Target: CarD-like/TRCF RNAP-interacting domain-containing protein, from Bacteria

Target sequence: MFKVGEYVVYGMNGVCRVEEIGPMPLSGMDSDKIYYTLLPLYTKGSTVFTPVDNKKVKIRSVISKKQALELMDEMPDVEEIEVVDDKKRELAYKEALKSCDCREWMRIINTVYKRKEERQAQGKKMSACDERYLKQAQDSLFGEFAISLRIEKNEVEDYMEQRSNLKEMAPAS

Starting antibody, VH and VL, each numbered sequentially from its first residue: VH: EVQLVESGGGLVQPGGSLRLSCAASGFTLSDARMNWVRQAPGKGLEWVGFIRSKRYGETTEYSTSVKGRFTISRDNSKNTLYLQMNSLRAEDTAVYYCARPGRKGDKEFWGQGTLVTVSS VL: DIQMTQSPSSLSASVGDRVTITCRASSSGFFLHWYQQKPGKAPKLLIYDASKLQSGVPSRFSGSGSGTDYTLTISSLQPEDFATYYCQQSSSKSVTFGQGTKLEIK

The two are predicted to dock like this:
């Protein structure tokens, strides 16, 4: 059971803050159901209402700082999404976003980065689909990391780079 | 061998301008975040600003003491970092260092510094 | 901006002494490094990421701490250790040095 003021990850909305727990504020007919009122932090959209017993959309607590650091270290080794068909790849992106699994979000990011490099080598721009899903995956993953590390979302990528460099710093000579 | 060599320091009047150079060798400058750090005579170290690597868009950040007056840039064809200093004040008098933070396969490197004196 | 406060500002000690220098940050979310600087020289990195010893730095130097409170320790001072020491925070938005600690021979 989440508490008011707690940060959670909710489906494709990514990181949300629990604003209220109580009966549905816009319905007078079902006073027995209790809802979370969730405010997405990093994605566009209005307040979300979801039953506390919702089983259709995944919801979980934001990961710990320790877990975030471990995931950052794993990111270079996370496999790309292997589907080459454009329609199947978009479906895989959607499923990865809905999973609320940081490693699945990393798969989107790594896949889009690889495709961006390949397309640049062919003189092509990044596809609109890749841009949309990259932004959503980044908002979710880096948004969660920002909460876990207590920094701003726009600081996360640089933090990850600094951490990677420091872990692999070679000795002189 | 990694080396950083600052140049372009000298005497300048208040309100004047000066451009410092930091010539890099032994690594590709655009692959690294680069810092400018200064030290007034007899004083502590003061961060001036940095430019991010090309991967992170070569965006810049500045200390509040120099923001709006100083501009960091680089010329990748010359493997050279620049600090453009405008509207100089007496309190900008310092030795200016460029520095590259430690990274995969490399340690942190500092130049030997170049002296800027702002005086009438 | 993250502010870094070092203590003490100066310190006199004898060869063989154990010395402790502290650094306190106004907030968190950064990487912490320790530098040594001798007169007329560029700073030298001693400790990175709070506790990791830079290659070529003697094992008498150590660092500890997390969050906002950090410590540099020199377990047995040597003549070459008399210098000024700085902590430095490195974040995505800024870099900040402490004001420095001058370590002098007694």
């Amino acid at each position: 059971m989440f508490k008011v003021g707690e940060y959670v990850v909710y489906g494709m909305n990514g990181v949300c803050r629990v604003e209220e727990i109580g009966p549905m504020p816009l319905s007078g007919m079902d006073s027995d159901k209790i809802y979370y009122t969730l405010l997405p932090l990093y994605t566009k959209g209005s307040t979300v209402f979801t039953p506390v017993d919702n089983k259709k959309v995944k919801i979980r607590s934001v990961i710990s700082k320790k877990q975030a650091l471990e995931l950052m270290d794993e990111m270079p080794d996370v496999e790309e999404i292997e589907v080459v068909d454009d329609k199947k790849r978009e479906l895989a992106y959607k499923e990865a976003l809905k999973s609320c699994d940081c490693r699945e979000w990393m798969r989107i990011i790594n896949t889009v980065y690889k495709r961006k490099e390949e397309r640049q080598a062919q003189g092509k721009k990044m596809s609109a689909c890749d841009e949309r899903y990259l932004k959503q995956a980044q908002d979710s993953l880096f948004g969660e990391f920002a909460i876990s590390l207590r920094i701003e979302k726009n600081e996360v990528e640089d933090y990850m780079e600094q951490r990677s460099n420091l872990k692999e710093m070679a000795p002189a000579s | 061998e990694v080396q950083l060599v600052e140049s372009g320091g000298g005497l300048v009047q208040p309100g004047g301008s000066l451009r410092l150079s930091c010539a890099a060798s032994g690594f590709t400058l655009s692959d690294a975040r680069m810092n400018w750090v200064r030290q007034a005579p007899g004083k502590g170290l003061e961060w001036v600003g940095f430019i991010r690597s090309k991967r992170y868009g070569e965006t810049t950040e500045y200390s509040t003491s120099v923001k709006g007056r100083f501009t960091i840039s680089r010329d990748n064809s010359k493997n050279t970092l620049y600090l453009q200093m405008n509207s100089l004040r007496a309190e900008d008098t310092a030795v200016y260092y460029c520095a590259r933070p430690g990274r995969k396969g490399d340690k942190e490197f500092w130049g030997q510094g170049t002296l800027v004196t702002v005086s009438s | 901006d993250i502010q870094m406060t070092q203590s003490p500002s100066s310190l006199s000690a004898s060869v063989g002494d154990r010395v402790t220098i502290t650094c306190r940050a106004s907030s968190s979310g950064f990487f912490l490094h320790w530098y040594q600087q001798k007169p007329g020289k560029a700073p030298k990195l001693l400790i990175y990421d709070a506790s990791k010893l830079q290659s070529g730095v003697p094992s008498r130097f150590s660092g500890s701490g997390s969050g906002t409170d950090y410590t540099l320790t020199i377990s047995s001072l040597q003549p070459e250790d008399f210098a000024t020491y700085y902590c430095q925070q490195s974040s995505s938005k800024s870099v900040t040095f402490g004001q420095g600690t001058k370590l002098e021979i007694k």

Every structure and every binding effect described here is the output of a computation, not the result of an experiment.

## Candidate 1: VH E108L

Glu108 sits in CDR-H3 of the starting antibody, the first incumbent. It makes no steady contact with the target. The edit replaces its negative charge with leucine's greasy, uncharged side chain. Does a residue that doesn't touch the target matter?

Prediction: the candidate is expected to be a far weaker binder, so the starting antibody remains the incumbent. The model doesn't settle on a dependable placement for Leu108, so there are no new contacts to read. Since Glu108 had no target contact to lose, the interface doesn't explain the drop. The loss of a charge that helps support the loop from within is one possibility.

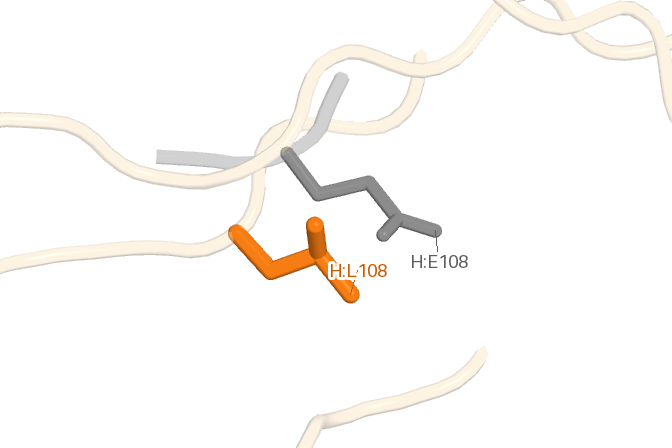
VH E108L in close-up, with the old side chain in gray and the new one in orange; target residues would be blue, but none is close enough to be drawn. Dashes in these pictures mark polar contacts in a single prediction; some don't hold up in repeat predictions, and the text doesn't count them.

## Candidate 2: VH K104A

Lys104, also in CDR-H3, rests against the target's Glu168. Next to it, VH Gly105 shares a backbone-to-backbone hydrogen bond with the same glutamate. Alanine keeps a small nonpolar stub and gives up the long, positively charged side chain. Is the stub enough?

Prediction: computed binding goes down, and the incumbent stays. Ala104 still touches Glu168, and there are shifts elsewhere. VH Arg33 gains a salt bridge with target Glu161, while VL Tyr48 loses its packing on target Leu166 and VL Ser91 loses its backbone hydrogen bond to target Gln162. A likely reason for the drop is that alanine has no positive charge to offer an acidic neighbor.

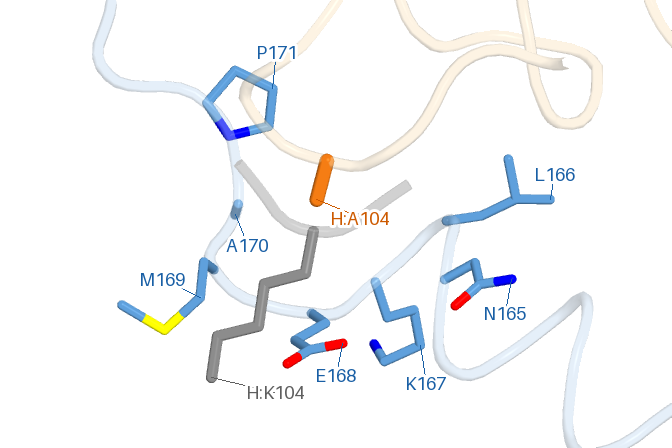
VH K104A beside target residues Asn165 to Pro171, including Glu168, with the old binder laid onto the new pose.

## Candidate 3: VH K104P

The same lysine, with the same contact to target Glu168, is now exchanged for proline. Proline also lacks the charge, and its ring stiffens the backbone. How does it compare with the incumbent's lysine?

Prediction: the modelled interaction gets much weaker, and the edit is dropped. No reliable position emerges for Pro104, so its contacts can't be described. Losing the charge probably hurts here as it may with alanine, and proline's rigidity could add to the problem in a loop that meets the target through its backbone.

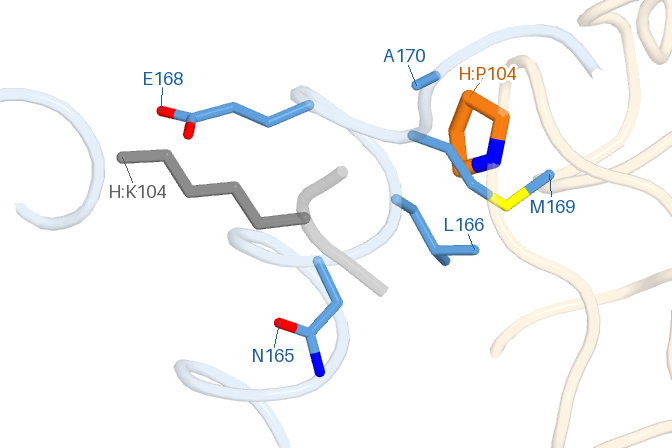
VH K104P laid onto the earlier design's pose, near target residues Asn165, Leu166, Glu168, Met169 and Ala170.

## Candidate 4: VL D49S

Asp49 lies in CDR-L2 and packs against the target's Leu166. Serine is smaller and still polar, but it carries no charge. Can it stand in for the aspartate?

Prediction: this candidate is expected to reduce affinity severely, and the incumbent is unchanged. The model gives no trustworthy view of Ser49 against the target. A single packing contact with a leucine doesn't obviously account for so large a loss, so the cause stays open.

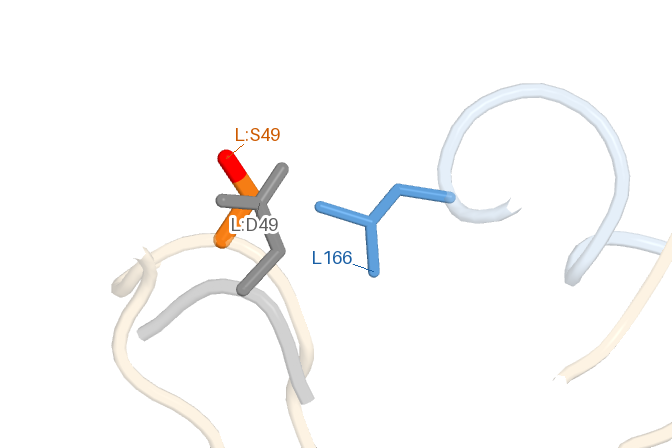
VL D49S in close-up, with target residue Leu166.

## Candidate 5: VL L32F

Leu32 is in CDR-L1, next to Phe31, which packs on the target, but Leu32 itself has no steady target contact. The edit trades one hydrophobic side chain for a larger, aromatic one. Can it change the interface from a distance?

Prediction: predicted binding is stronger, and L32F is carried forward in a new incumbent. Phe32 doesn't touch the target either. The changes appear on VH: Arg33 adds a salt bridge with target Glu161 and packs on Gln162, and the backbone of Ser53 hydrogen-bonds to Glu161. In exchange, VH Arg103 loses its packing on target Asn165, and VL Lys93 loses its packing on Glu155. The larger ring may work indirectly, by filling space inside the antibody.

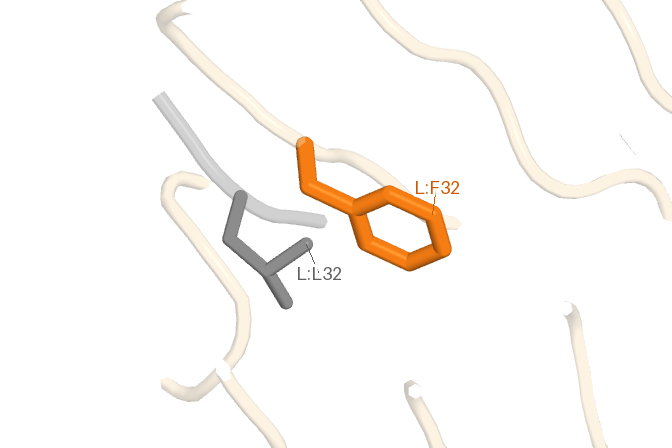
VL L32F in close-up; no target residue is close enough to be drawn.

## Candidate 6: VH R33N

In the incumbent, CDR-H1 residue Arg33 forms salt bridges with target Asp158 and Glu161, and also packs on Glu161 and Gln162. Asparagine can hydrogen-bond, but it is shorter and neutral. Is polarity alone sufficient?

Prediction: the candidate is expected to be a far weaker binder, and Arg33 stays. Asn33 can't be placed with confidence. The likely reason is electrostatic, since a neutral side chain can't form salt bridges with two acidic residues.

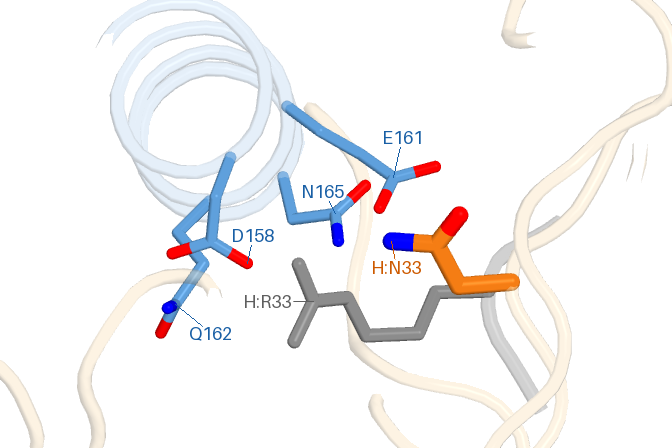
VH R33N laid onto the earlier design's pose, with target residues Asp158, Glu161, Gln162 and Asn165.

## Candidate 7: VL F30Y

Phe30, in CDR-L1, packs on target residues Ile151, Glu155 and Tyr159. Tyrosine keeps the aromatic ring and adds a hydroxyl group. Does the extra polar group help beside a glutamate?

Prediction: computed binding goes down, and the edit isn't kept. Tyr30 does gain a hydrogen bond to target Glu155 and still packs on Tyr159, but its packing on Ile151 is gone. VL Ser92 also loses its own hydrogen bond to Glu155. The new polar contact may simply not repay the contacts given up.

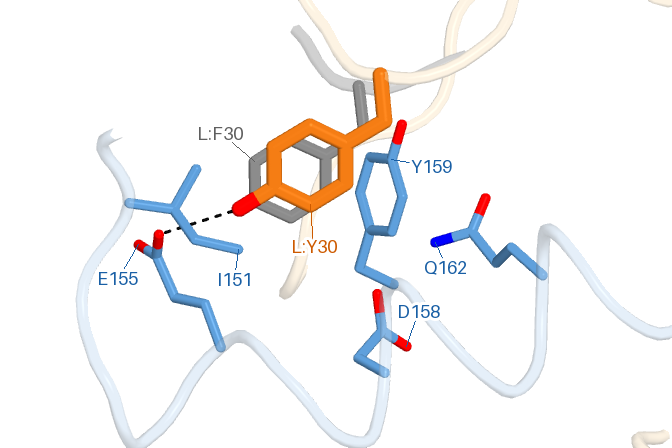
VL F30Y near target residues Ile151, Glu155, Asp158, Tyr159 and Gln162.

## Candidate 8: VL S92H

Ser92, in CDR-L3, hydrogen-bonds to target Glu155 and packs on both Glu155 and Asp158. Histidine is bulkier and aromatic, and it can carry a positive charge. Does it suit this acidic spot better?

Prediction: binding is expected to be about the same, so the incumbent keeps its serine. His92 still packs on Glu155 and Asp158, but the hydrogen bond to Glu155 is lost. The larger surface may roughly offset that missing bond.

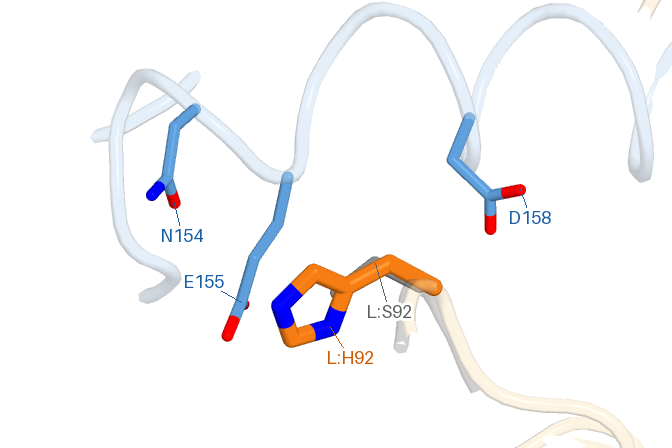
VL S92H beside target residues Asn154, Glu155 and Asp158.

## Candidate 9: VH R52Y

Arg52, in CDR-H2, packs on target Asp158 and forms a salt bridge with it. Tyrosine is large and can hydrogen-bond, but it is normally uncharged. Can an aromatic ring replace the arginine?

Prediction: the modelled interaction gets far weaker, and Arg52 is retained. Where Tyr52 would sit against the target remains unclear. The loss of positive charge opposite an aspartate is the most plausible explanation.

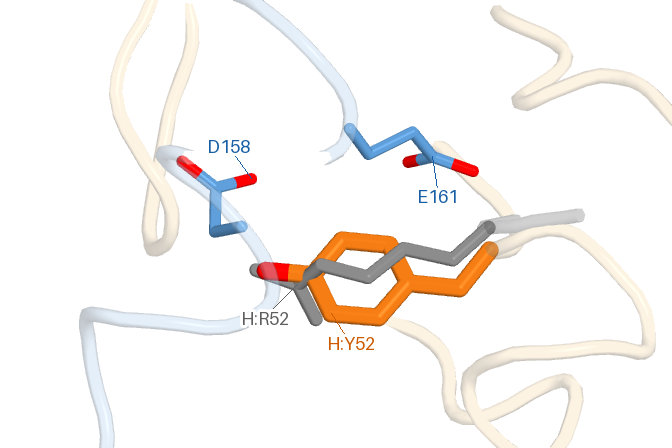
VH R52Y laid onto the earlier design's pose, with target residues Asp158 and Glu161.

## Candidate 10: VH F27W

Phe27 belongs to CDR-H1 and has no steady contact with the target. Tryptophan is also aromatic, but larger. Does the extra bulk make a difference here?

Prediction: the candidate is expected to enhance affinity, and F27W joins L32F in the incumbent. Trp27 makes no steady target contact, and no contact changes stand out elsewhere. The interface therefore doesn't explain the gain, though better packing within VH is possible.

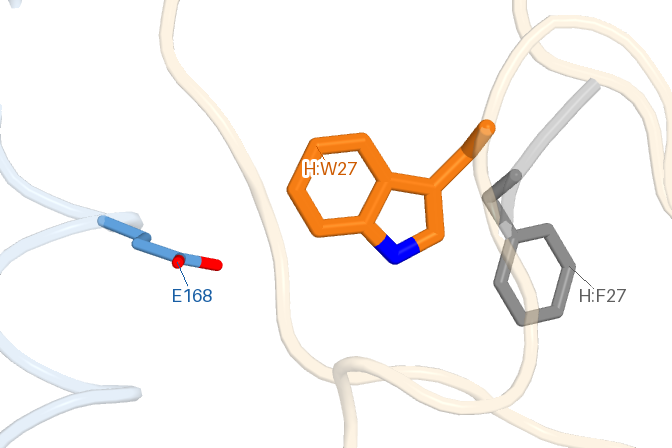
VH F27W in close-up, with target residue Glu168.

## Candidate 11: VH S53N

Ser53, in CDR-H2, hydrogen-bonds to target Glu161 through both its backbone and its side chain. Asparagine is polar too, but larger. Does the added reach improve the contact?

Prediction: predicted binding is weaker, and serine remains. Asn53 keeps both kinds of hydrogen bond and even adds packing on Glu161, so the contacts alone don't account for the drop. The extra size may be poorly tolerated.

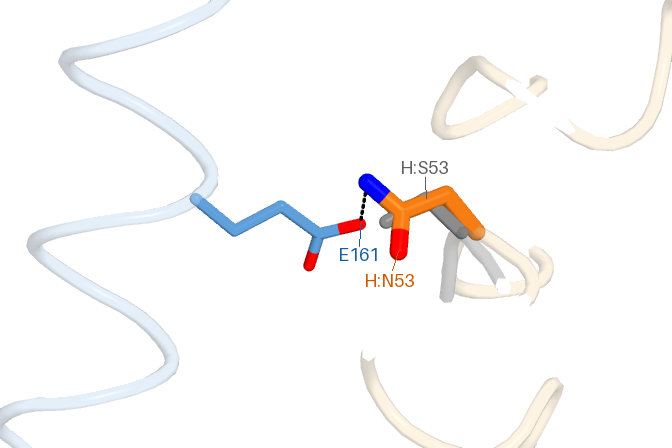
VH S53N beside target residue Glu161.

## Candidate 12: VH R52W

Arg52 comes up again. In the current incumbent it forms its salt bridge with target Asp158 and packs on Glu161. Tryptophan offers a still broader aromatic surface, without a charge. Is that surface enough?

Prediction: this is expected to be a far weaker binder, and the incumbent stands. Trp52 has no pose that can be relied on. As with tyrosine, a bulky ring probably can't make up for the missing positive charge.

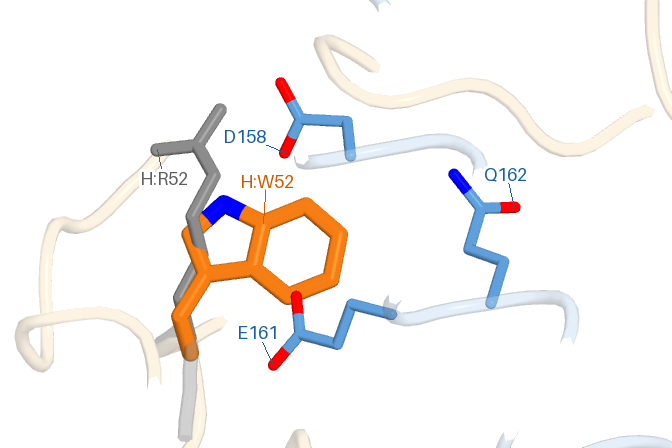
VH R52W laid onto the earlier design's pose, with target residues Asp158, Glu161 and Gln162.

## Candidate 13: VL S91P

Ser91, in CDR-L3, reaches target Gln162 with a hydrogen bond from its backbone, not its side chain. Proline changes the side chain and stiffens the loop. Can the contact survive?

Prediction: computed binding goes up, and S91P is carried forward with L32F and F27W. Pro91 keeps the backbone hydrogen bond to Gln162. Beside it, VL Ser92 gains a hydrogen bond to target Asp158, and VL Lys93 gains a salt bridge with the same residue. A stiffer loop may help hold these neighbors in place.

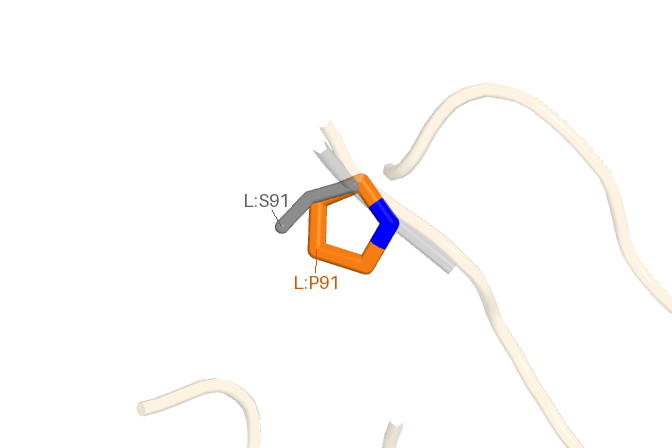
VL S91P in close-up; no target residue is close enough to be drawn.

## Candidate 14: VH S53F

Ser53 still makes its backbone and side-chain hydrogen bonds to target Glu161. Phenylalanine is much larger and can't hydrogen-bond through its side chain. Does packing compensate?

Prediction: the candidate is expected to reduce affinity, and Ser53 stays. Phe53 retains the backbone hydrogen bond and packs on Glu161, but the side-chain bond is gone, as is the salt bridge between VL Lys93 and target Asp158. A bulky, greasy side chain seems a poor match for an acidic residue.

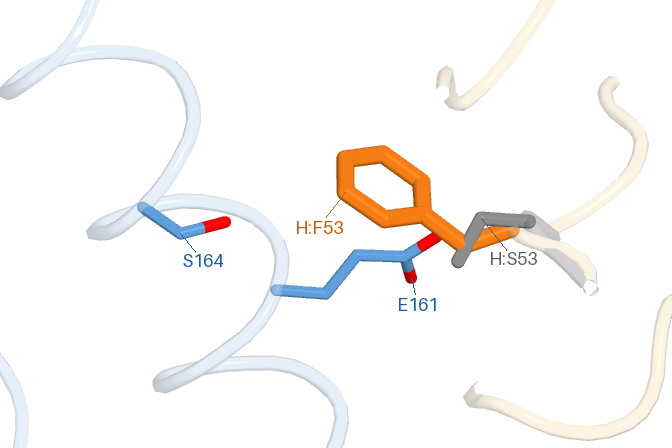
VH S53F near target residues Glu161 and Ser164.

## What this target wants from a binder

The final incumbent carries three edits, VL L32F, VH F27W and VL S91P, and is predicted to bind far more strongly than the starting antibody.

Final sequence: VH: EVQLVESGGGLVQPGGSLRLSCAASGWTLSDARMNWVRQAPGKGLEWVGFIRSKRYGETTEYSTSVKGRFTISRDNSKNTLYLQMNSLRAEDTAVYYCARPGRKGDKEFWGQGTLVTVSS VL: DIQMTQSPSSLSASVGDRVTITCRASSSGFFFHWYQQKPGKAPKLLIYDASKLQSGVPSRFSGSGSGTDYTLTISSLQPEDFATYYCQQSPSKSVTFGQGTKLEIK

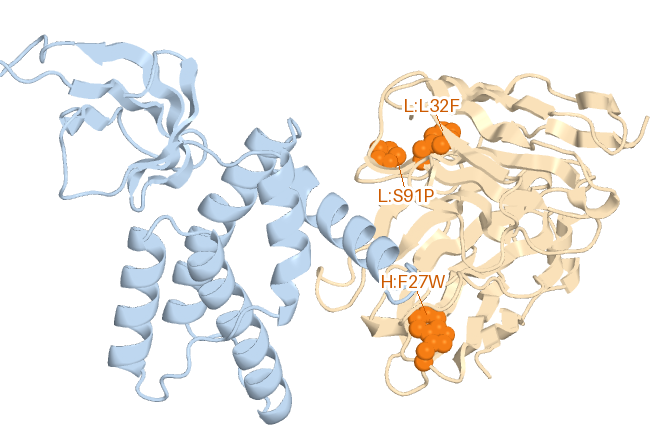
The whole final complex, with the target in pale blue, the binder in pale orange and the side chains that differ from the start as orange spheres.

The predictions favor positive charge against the target's acidic stretch. VH Arg33 and Arg52 face Asp158 and Glu161, and every neutral replacement tried at either position is expected to be far worse. Lysine is also favored at VH 104, near Glu168, over both alanine and proline.

VH 53 favors a small serine beside Glu161, since both larger side chains tried there are predicted to weaken binding. At VL 30, phenylalanine is preferred to tyrosine next to Ile151, Glu155 and Tyr159. VL 92 appears more tolerant, with serine and histidine about equal. At VL 91, proline is favored, perhaps because the key contact comes from the backbone.

Positions away from the target deserve care too. Larger aromatics at VL 32 and VH 27 are predicted to help, while removing the acid at VH 108, or at VL 49 near Leu166, is predicted to do serious harm. The contacts don't fully explain those effects, and each acid was tested with only one replacement, so they are cautions more than rules.